# Editing a minibinder for a GIY-YIG nuclease family protein

The surface our binder covers has two neighboring parts: an exposed strand near the target's N-terminus, and a patch of loops and helices that mixes oily and charged side chains. The target is a GIY-YIG nuclease family protein from Aliarcobacter butzleri. Every structure and outcome here comes from computation, not measurement.

Target sequence: MAPNIKKIEEKNLTLYFNNFNNNRRLLNKENISTIENNLKGVYELSSNEKIFYPFAENKVIYIGSSNNLKKRLKTYTSKTAHTNDIKNFIKDNEKIYFRIIKTFDYQEYEKKLIDTFINLYGDLPRLNTQRILKEFIIAK

Starting binder: ELRELFDGAERVGQRIVRRKNDDGDDELQSVIAIVNEDGDRYLVTAPSDNTEVQRLYRRWLRRRRRR

Computed backbone of the complex, before any changes:
């Protein structure tokens, strides 16, 4: 297959991220407890330090989704050692923040957020780098 | 053109991803992010074993080490 070259135009690239509340909250049990039970949606995790992605710097380290945001985010607050790389990264960092968007179409929304992130920053979020996403539209 | 794109690149990053091709089979693809001196942003996608893309990327890396 011949190489495909795509110039990134900035129109509408921020659309899906604009639905996040601009107020990031510290990832801890107190803040997570305020999330509605069984809430479906997407979330982003960010650090307090910028990561130098290929196109631009950003603090976002992970994008995910769940049919129960509260339960999913609680799994990141354990103080014990984990084999999961995301949980170990979070444990080793002083301050991790989160934002959420409630949506019933959370799996599709997650795909669009990740696709948009790649267009904006040139790579998957740092901790998503081991995932292969079905239907990456940007690279066909 | 690919050569011109790499020649003008200020920053280049490569990521290898596994995706389904047009036949529905898994394949490894190289996704290369390029930013030129004017700030224009490009994504280059090819099979991970595409010789032209990998040769240009390695050439860019060698040039950067000499700066």
């Amino acid at each position: 297959m011949a190489p495909n070259i795509k110039k990134i135009e900035e129109k509408n690239l921020t659309l899906y991220f604009n639905n996040f509340n601009n107020n990031r909250r510290l990832l801890n049990k107190e803040n997570i407890s305020t999330i509605e039970n069984n809430l479906k949606g997407v979330y982003e995790l960010s650090s307090n330090e910028k990561i130098f992605y290929p196109f631009a710097e950003n603090k976002v380290i992970y994008i995910g989704s769940s049919n129960n945001l509260k339960k999913r985010l609680k799994t990141y607050t354990s103080k014990t050692a984990h084999t999961n790389d995301i949980k170990n990264f979070i444990k080793d960092n002083e301050k991790i923040y989160f934002r959420i968007i409630k949506t019933f179409d959370y799996q599709e929304y997650e795909k669009k957020l990740i696709d948009t992130f790649i267009n904006l920053y040139g790579d998957l979020p740092r901790l998503n780098t081991q995932r292969i996403l079905k239907e990456f539209i940007i690279a066909k | 053109e690919l050569r011109e794109l790499f020649d003008g690149a200020e920053r280049v990053g490569q990521r290898i991803v596994r995706r389904k091709n047009d036949d529905g089979d898994d394949e490894l693809q190289s996704v290369i992010a390029i930013v030129n001196e004017d700030g224009d942003r490009y994504l280059v996608t090819a099979p991970s074993d595409n010789t032209e893309v990998q040769r240009l990327y390695r050439r860019w890396l060698r040039r950067r080490r000499r700066r």

The binder has 67 residues, forming two helices and three strands, and its third strand pairs with the target's exposed one. Each design edits the baseline, meaning the best binder so far.

## 1. Positions 19 and 33

So here's the deal with arginine 19 to methionine plus alanine 33 to lysine: predicted binding is worse. Binder Arg19 has no regular partner, while Ala33 nestles against target Pro54, Phe55 and Gly122. The variant cannot be placed reliably. Lysine may crowd that patch, though the two edits are not tested separately.

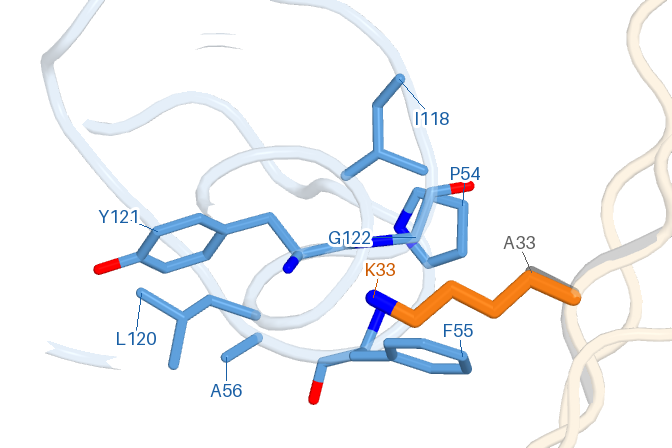
Alanine 33 to lysine, overlaid on the earlier pose near target Pro54, Phe55 and Gly122, with the old side chain gray, the new orange and target residues blue. Throughout, dashed lines are the polar contacts of just the one model drawn; the text follows the consensus of the predictions, so the two can differ.

## 2. Positions 27 and 41

Against the baseline, the predicted outcome for glutamate 27 to glutamine plus arginine 41 to isoleucine is a loss. Binder Glu27 only grazes the target, but Arg41 lies against target Ile8 and Phe55 and forms a salt bridge with Glu10. No dependable pose emerges, perhaps because isoleucine cannot supply that charge pair.

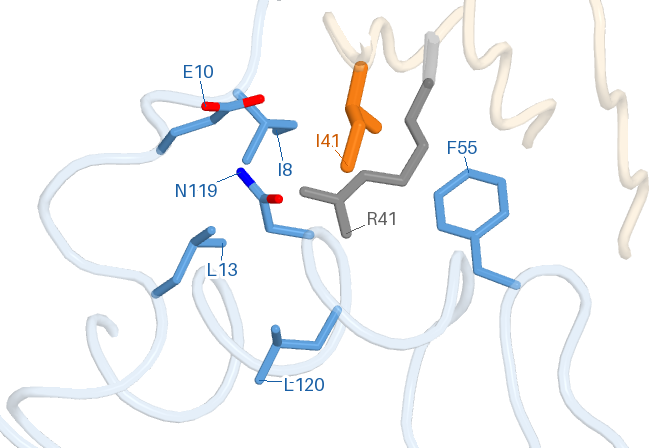
Arginine 41 to isoleucine, near target Ile8, Glu10 and Phe55.

## 3. Position 50

The short version for asparagine 50 to histidine: likely better binding. This binder loop residue goes from brushing target Met1 and Pro3 to resting on Pro3, plausibly because a flat ring offers proline more surface. Elsewhere, binder Leu43 reaches target Ile118, while two hydrogen bonds to the target's backbone disappear. His50 joins the baseline.

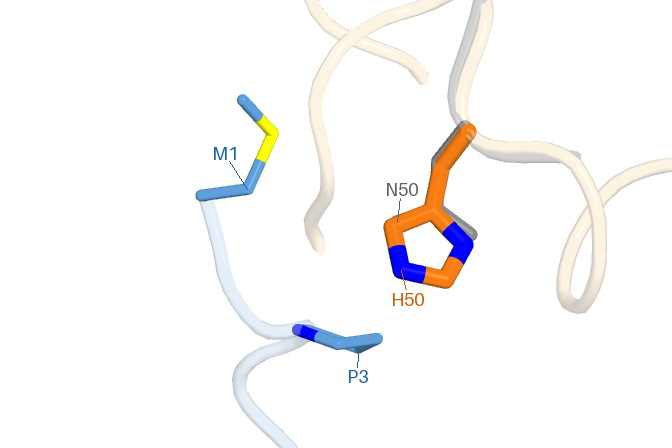
Asparagine 50 to histidine, near target Met1 and Pro3, with the old binder overlaid on the new pose.

## 4. Positions 5 and 47

Here's the deal with leucine 5 to tryptophan plus proline 47 to tyrosine: predicted binding is about the same. Binder Trp5 meets target Ile5 more fully than leucine does, but Tyr47 gives up proline's contact with target Met1. The effects may cancel, and neither edit is kept.

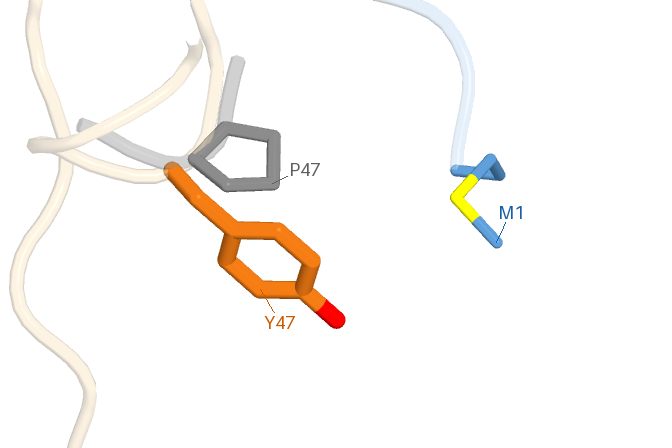
Proline 47 to tyrosine, near target Met1.

## 5. Position 16

The computed binding outcome for isoleucine 16 to phenylalanine is a large loss. Ile16, on the binder's first strand, has no consistent partner in this baseline, yet the variant lacks a reliable pose. The contacts do not explain why.

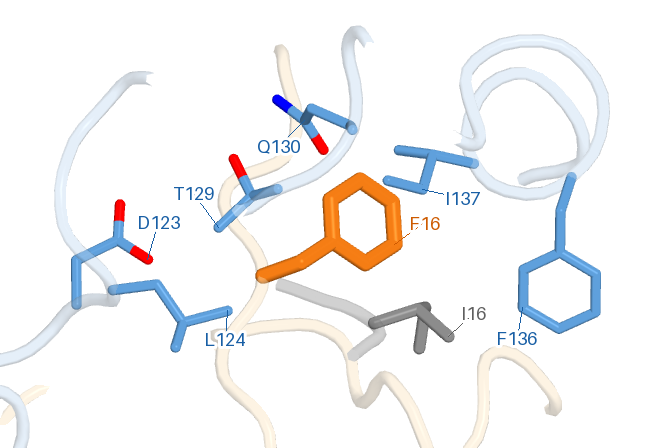
Isoleucine 16 to phenylalanine, overlaid on the earlier pose near target Leu124, Thr129 and Phe136.

## 6. Positions 2 and 43

The short version for leucine 2 to valine plus leucine 43 to tyrosine: likely much worse binding. Binder Leu2 touches target Ile5, while Leu43, on the pairing strand, fits among target Ile8, Phe55, Ile118 and Asn119. The variant's placement is uncertain. Tyrosine may be too bulky and polar for that pocket, though valine could contribute.

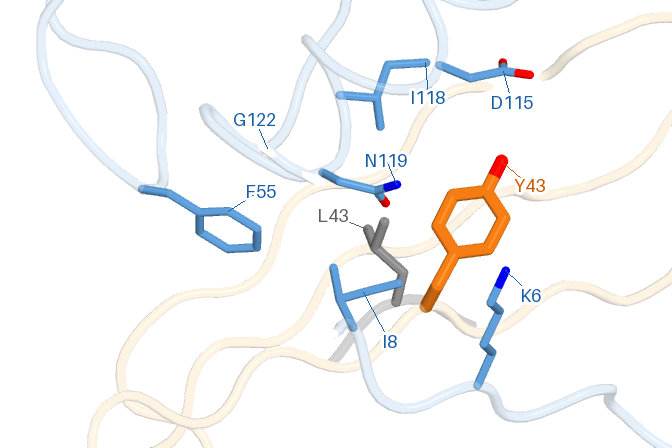
Leucine 43 to tyrosine, near target Ile8, Phe55 and Ile118.

## 7. Positions 42 and 61

Here's the deal with tyrosine 42 to tryptophan plus leucine 61 to arginine: predicted binding is better. Binder Tyr42 leans on target Lys7, whereas the broader tryptophan spans both Ile5 and Lys7. Binder Val44 also gains contact with target Ile5, and binder Arg11 hydrogen-bonds to the backbone of target Pro54. Position 61, in the binder's second helix, has no steady partner either way. The credit cannot be divided, and both edits enter the baseline.

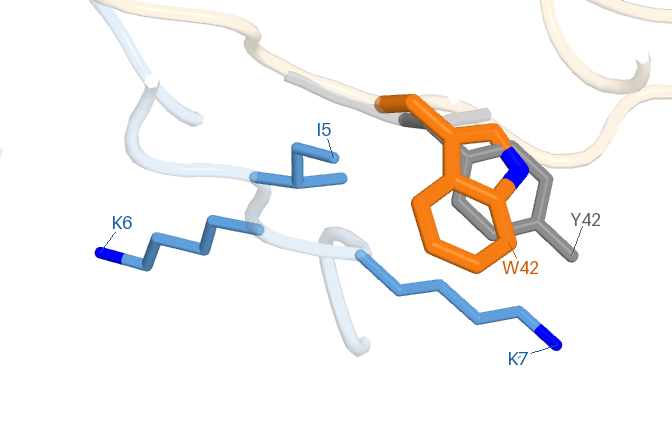
Tyrosine 42 to tryptophan, near target Ile5, Lys6 and Lys7.

## 8. Position 13

Against the baseline, the predicted outcome for glycine 13 to histidine is a large gain. Glycine makes no lasting contact from the binder's first strand, while histidine reaches target Pro54 and Asp123. Its polar ring probably fills empty space beside them. Binder Arg15 also picks up target Thr129, and His13 is carried forward.

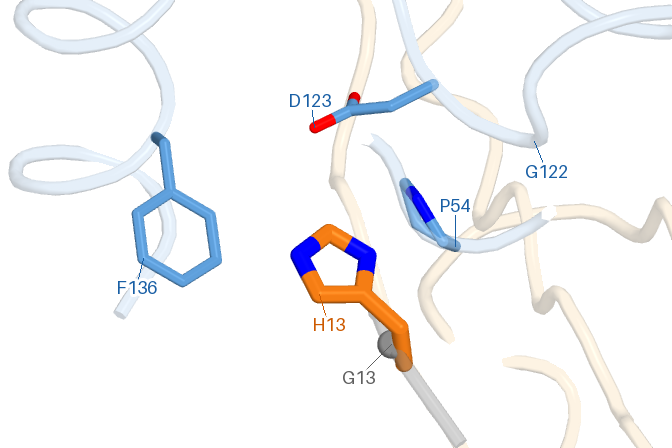
Glycine 13 to histidine, near target Pro54 and Asp123.

## 9. Positions 20 and 33

The short version for lysine 20 to arginine plus alanine 33 to methionine: likely much worse binding. Binder Lys20 has no regular partner, but Ala33 sits against target Pro54, Phe55 and Gly122. As with lysine at 33, no trustworthy pose results, suggesting little room there, although both tests include a second edit.

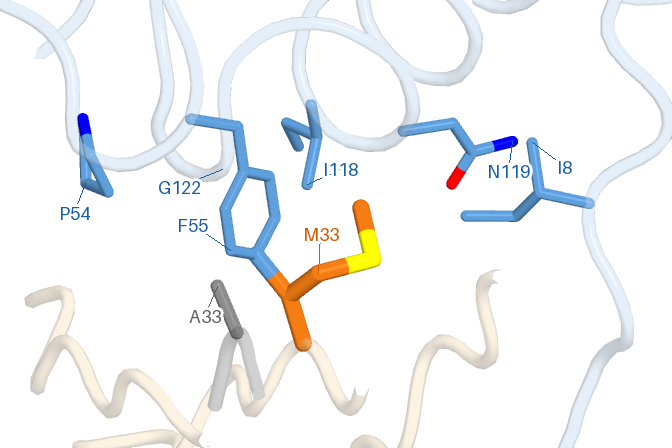
Alanine 33 to methionine, near target Pro54, Phe55 and Gly122.

## 10. Positions 1 and 16

Here's the deal with glutamate 1 to arginine plus isoleucine 16 to phenylalanine: modelled binding hardly changes. The binder loses a faint touch on target Ile5 and the contact its Ile16 now makes with target Phe136. New contacts from binder Arg15 and Val17, to target Leu124 and Ile118 respectively, may compensate. The baseline stays.

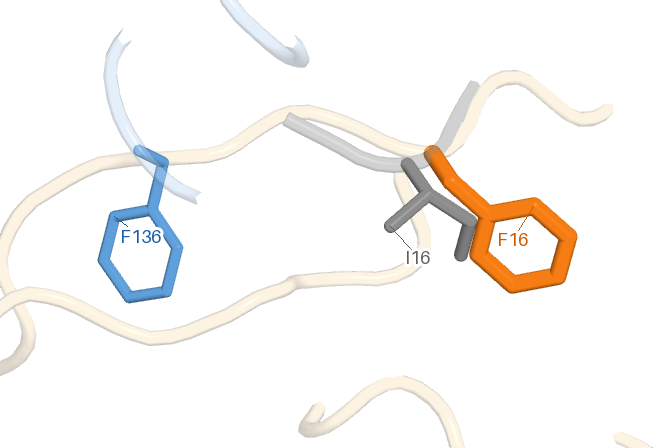
Isoleucine 16 to phenylalanine, near target Phe136.

## 11. Position 17

The predicted binding outcome for valine 17 to aspartate is a large loss. Binder Val17 rests on target Leu124, which aspartate only skims, presumably because a charge suits that oily surface poorly. The pose shifts, separating binder His13 from target Asp123 and breaking the salt bridge from binder Arg19 to target Asp115.

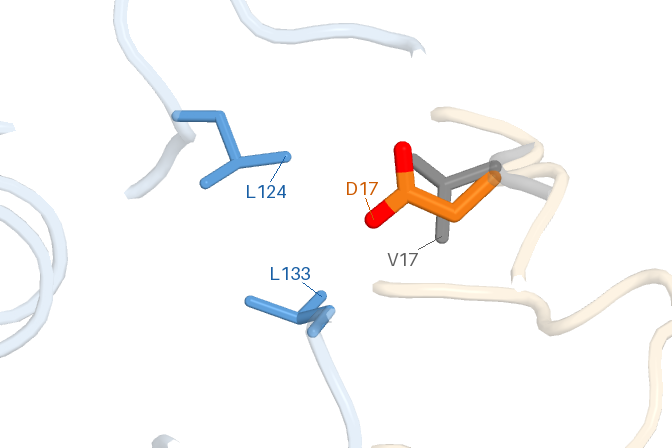
Valine 17 to aspartate, near target Leu124 and Leu133, with the old binder overlaid on the new pose.

## 12. Position 16

The short version for isoleucine 16 to phenylalanine, alone on the current baseline: likely no change. The residue trades contact with target Phe136 for a glancing touch on Ile132, and the edit is not kept. It fares far worse in design 5, so its effect appears to depend on the surrounding binder.

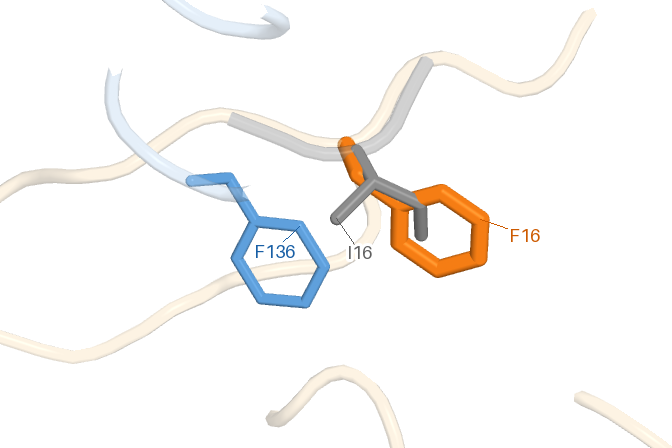
Isoleucine 16 to phenylalanine, beside target Phe136.

## 13. Position 40

Here's the deal with aspartate 40 to glutamate: expected binding is about the same. Both side chains lie against target Lys7, and the longer glutamate adds a salt bridge to it. Competition from water may limit that bridge's value. The baseline keeps aspartate.

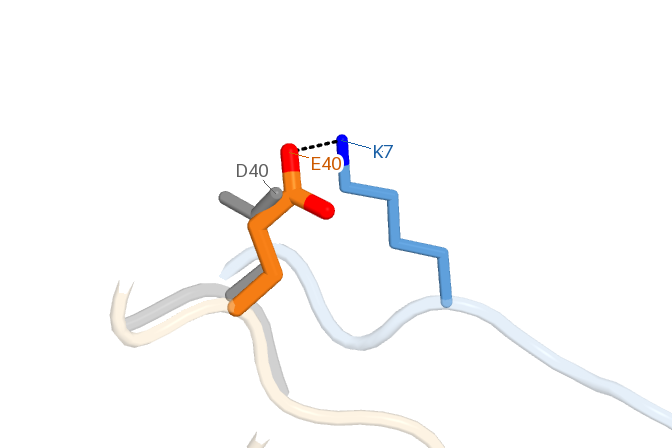
Aspartate 40 to glutamate, near target Lys7.

## 14. Position 41

The computed binding outcome for arginine 41 to tyrosine is a loss. Tyrosine preserves the strand pairing and the contacts with target Ile8 and Phe55, even adding a hydrogen bond to Phe55's backbone. But the salt bridge to target Glu10 goes. Together with design 2, this suggests the positive charge matters.

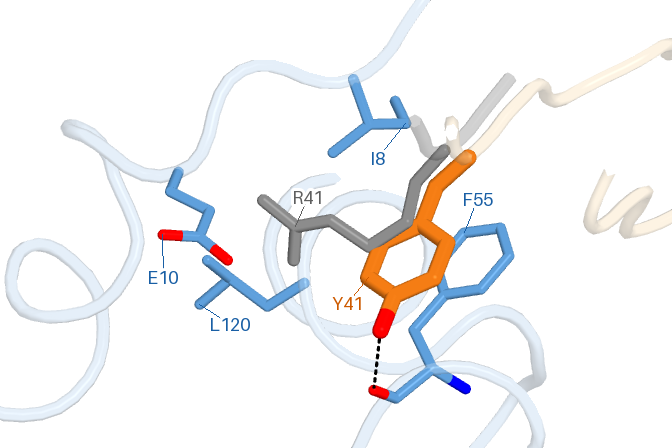
Arginine 41 to tyrosine, near target Ile8, Glu10 and Phe55.

## 15. Positions 15 and 40

The short version for arginine 15 to glutamate plus aspartate 40 to leucine: likely worse binding. Binder Arg15 touches target Thr129 and forms a salt bridge with Asp123. Glutamate loses both interactions and puts a negative charge beside that aspartate. Binder Leu40 still contacts target Lys7, so repulsion at 15 is a plausible but unisolated cause.

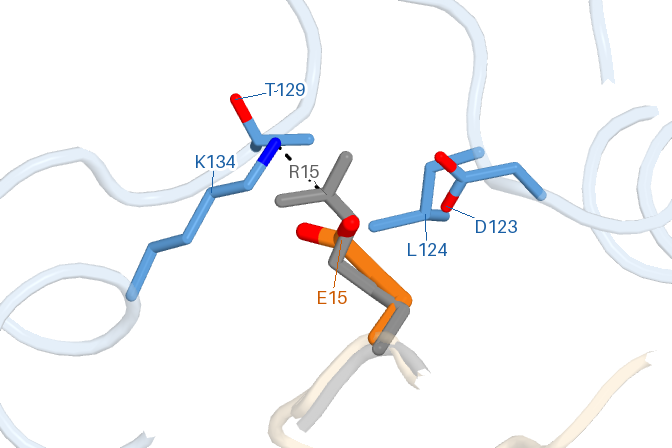
Arginine 15 to glutamate, near target Asp123 and Thr129.

## 16. Positions 1 and 18

Here's the deal with glutamate 1 to tyrosine plus arginine 18 to aspartate: predicted binding is worse. Binder Tyr1 settles onto target Ile5, but Asp18 forfeits arginine's salt bridge with target Glu135 and only brushes Gln130. Binder Arg41 also loses its bridge to target Glu10. The missing charge pairs may outweigh the added contact.

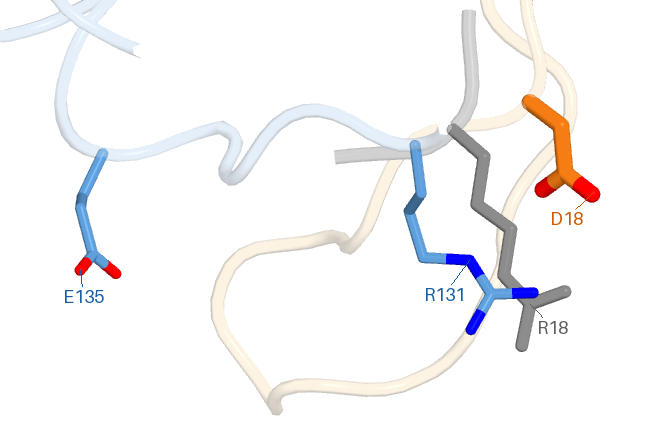
Arginine 18 to aspartate, near target Arg131 and Glu135.

## 17. Positions 15 and 16

Against the baseline, the predicted outcome for arginine 15 to leucine plus isoleucine 16 to aspartate is a loss. Binder Leu15 finds target Leu124 and Ile137 but cannot pair with Asp123's charge. Binder Asp16 merely grazes target Phe136, where isoleucine sits closely. Either the lost bridge or a charge beside oily residues could be responsible.

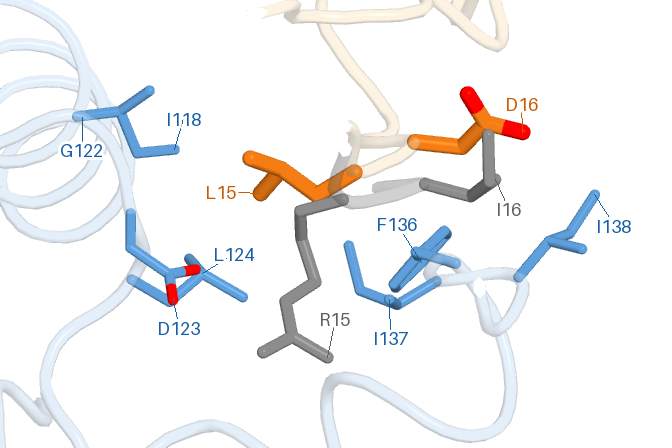
Arginine 15 to leucine and isoleucine 16 to aspartate, near target Asp123, Leu124, Phe136 and Ile137.

## 18. Positions 43 and 46

The short version for leucine 43 to aspartate plus alanine 46 to arginine: likely much worse binding. Binder Leu43 sits among target Ile8, Phe55 and Ile118, and binder Ala46 meets target Pro3. Both edits bring charge to nonpolar contacts, which may explain why no convincing pose remains.

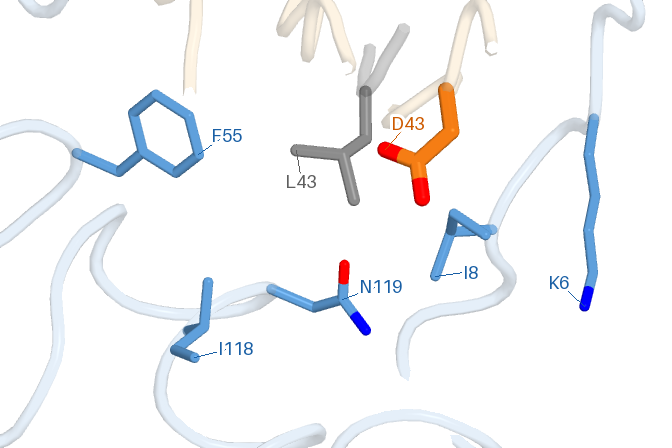
Leucine 43 to aspartate, near target Ile8, Phe55 and Ile118.

## What this target wants

The best binder is design 8, predicted to bind far better than the start, with a confidently modelled interface. It carries glycine 13 to histidine, tyrosine 42 to tryptophan, asparagine 50 to histidine and leucine 61 to arginine.

Final binder: ELRELFDGAERVHQRIVRRKNDDGDDELQSVIAIVNEDGDRWLVTAPSDHTEVQRLYRRWRRRRRRR

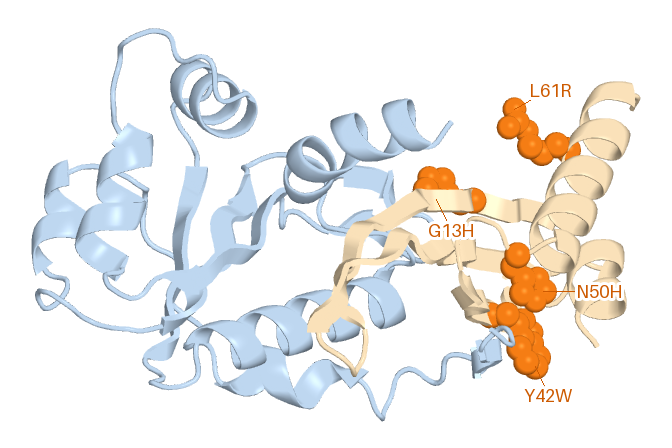
The final complex, with the target pale blue, the binder pale orange and side chains that differ from the start as orange spheres.

The predictions favor a paired strand, with the backbones of binder Arg41, Leu43 and Thr45 hydrogen-bonded to target Ile8, Lys6 and Asn4. Around it, they favor rings: binder His13 on target Pro54, binder His50 on target Pro3, and possibly binder Trp42 across target Ile5 to Lys7, though it is introduced only alongside Arg61.

They also favor a nonpolar side chain at binder position 17 and arginine at 41, facing target Glu10. Paired edits suggest keeping a small residue at 33, leucine at 43, and arginines at 15 and 18, opposite target Asp123 and Glu135. The changes to avoid are bulk in the tight spots beside target Phe55, charge against the oily patches, and removal of the binder's positive partners for the target's acidic residues.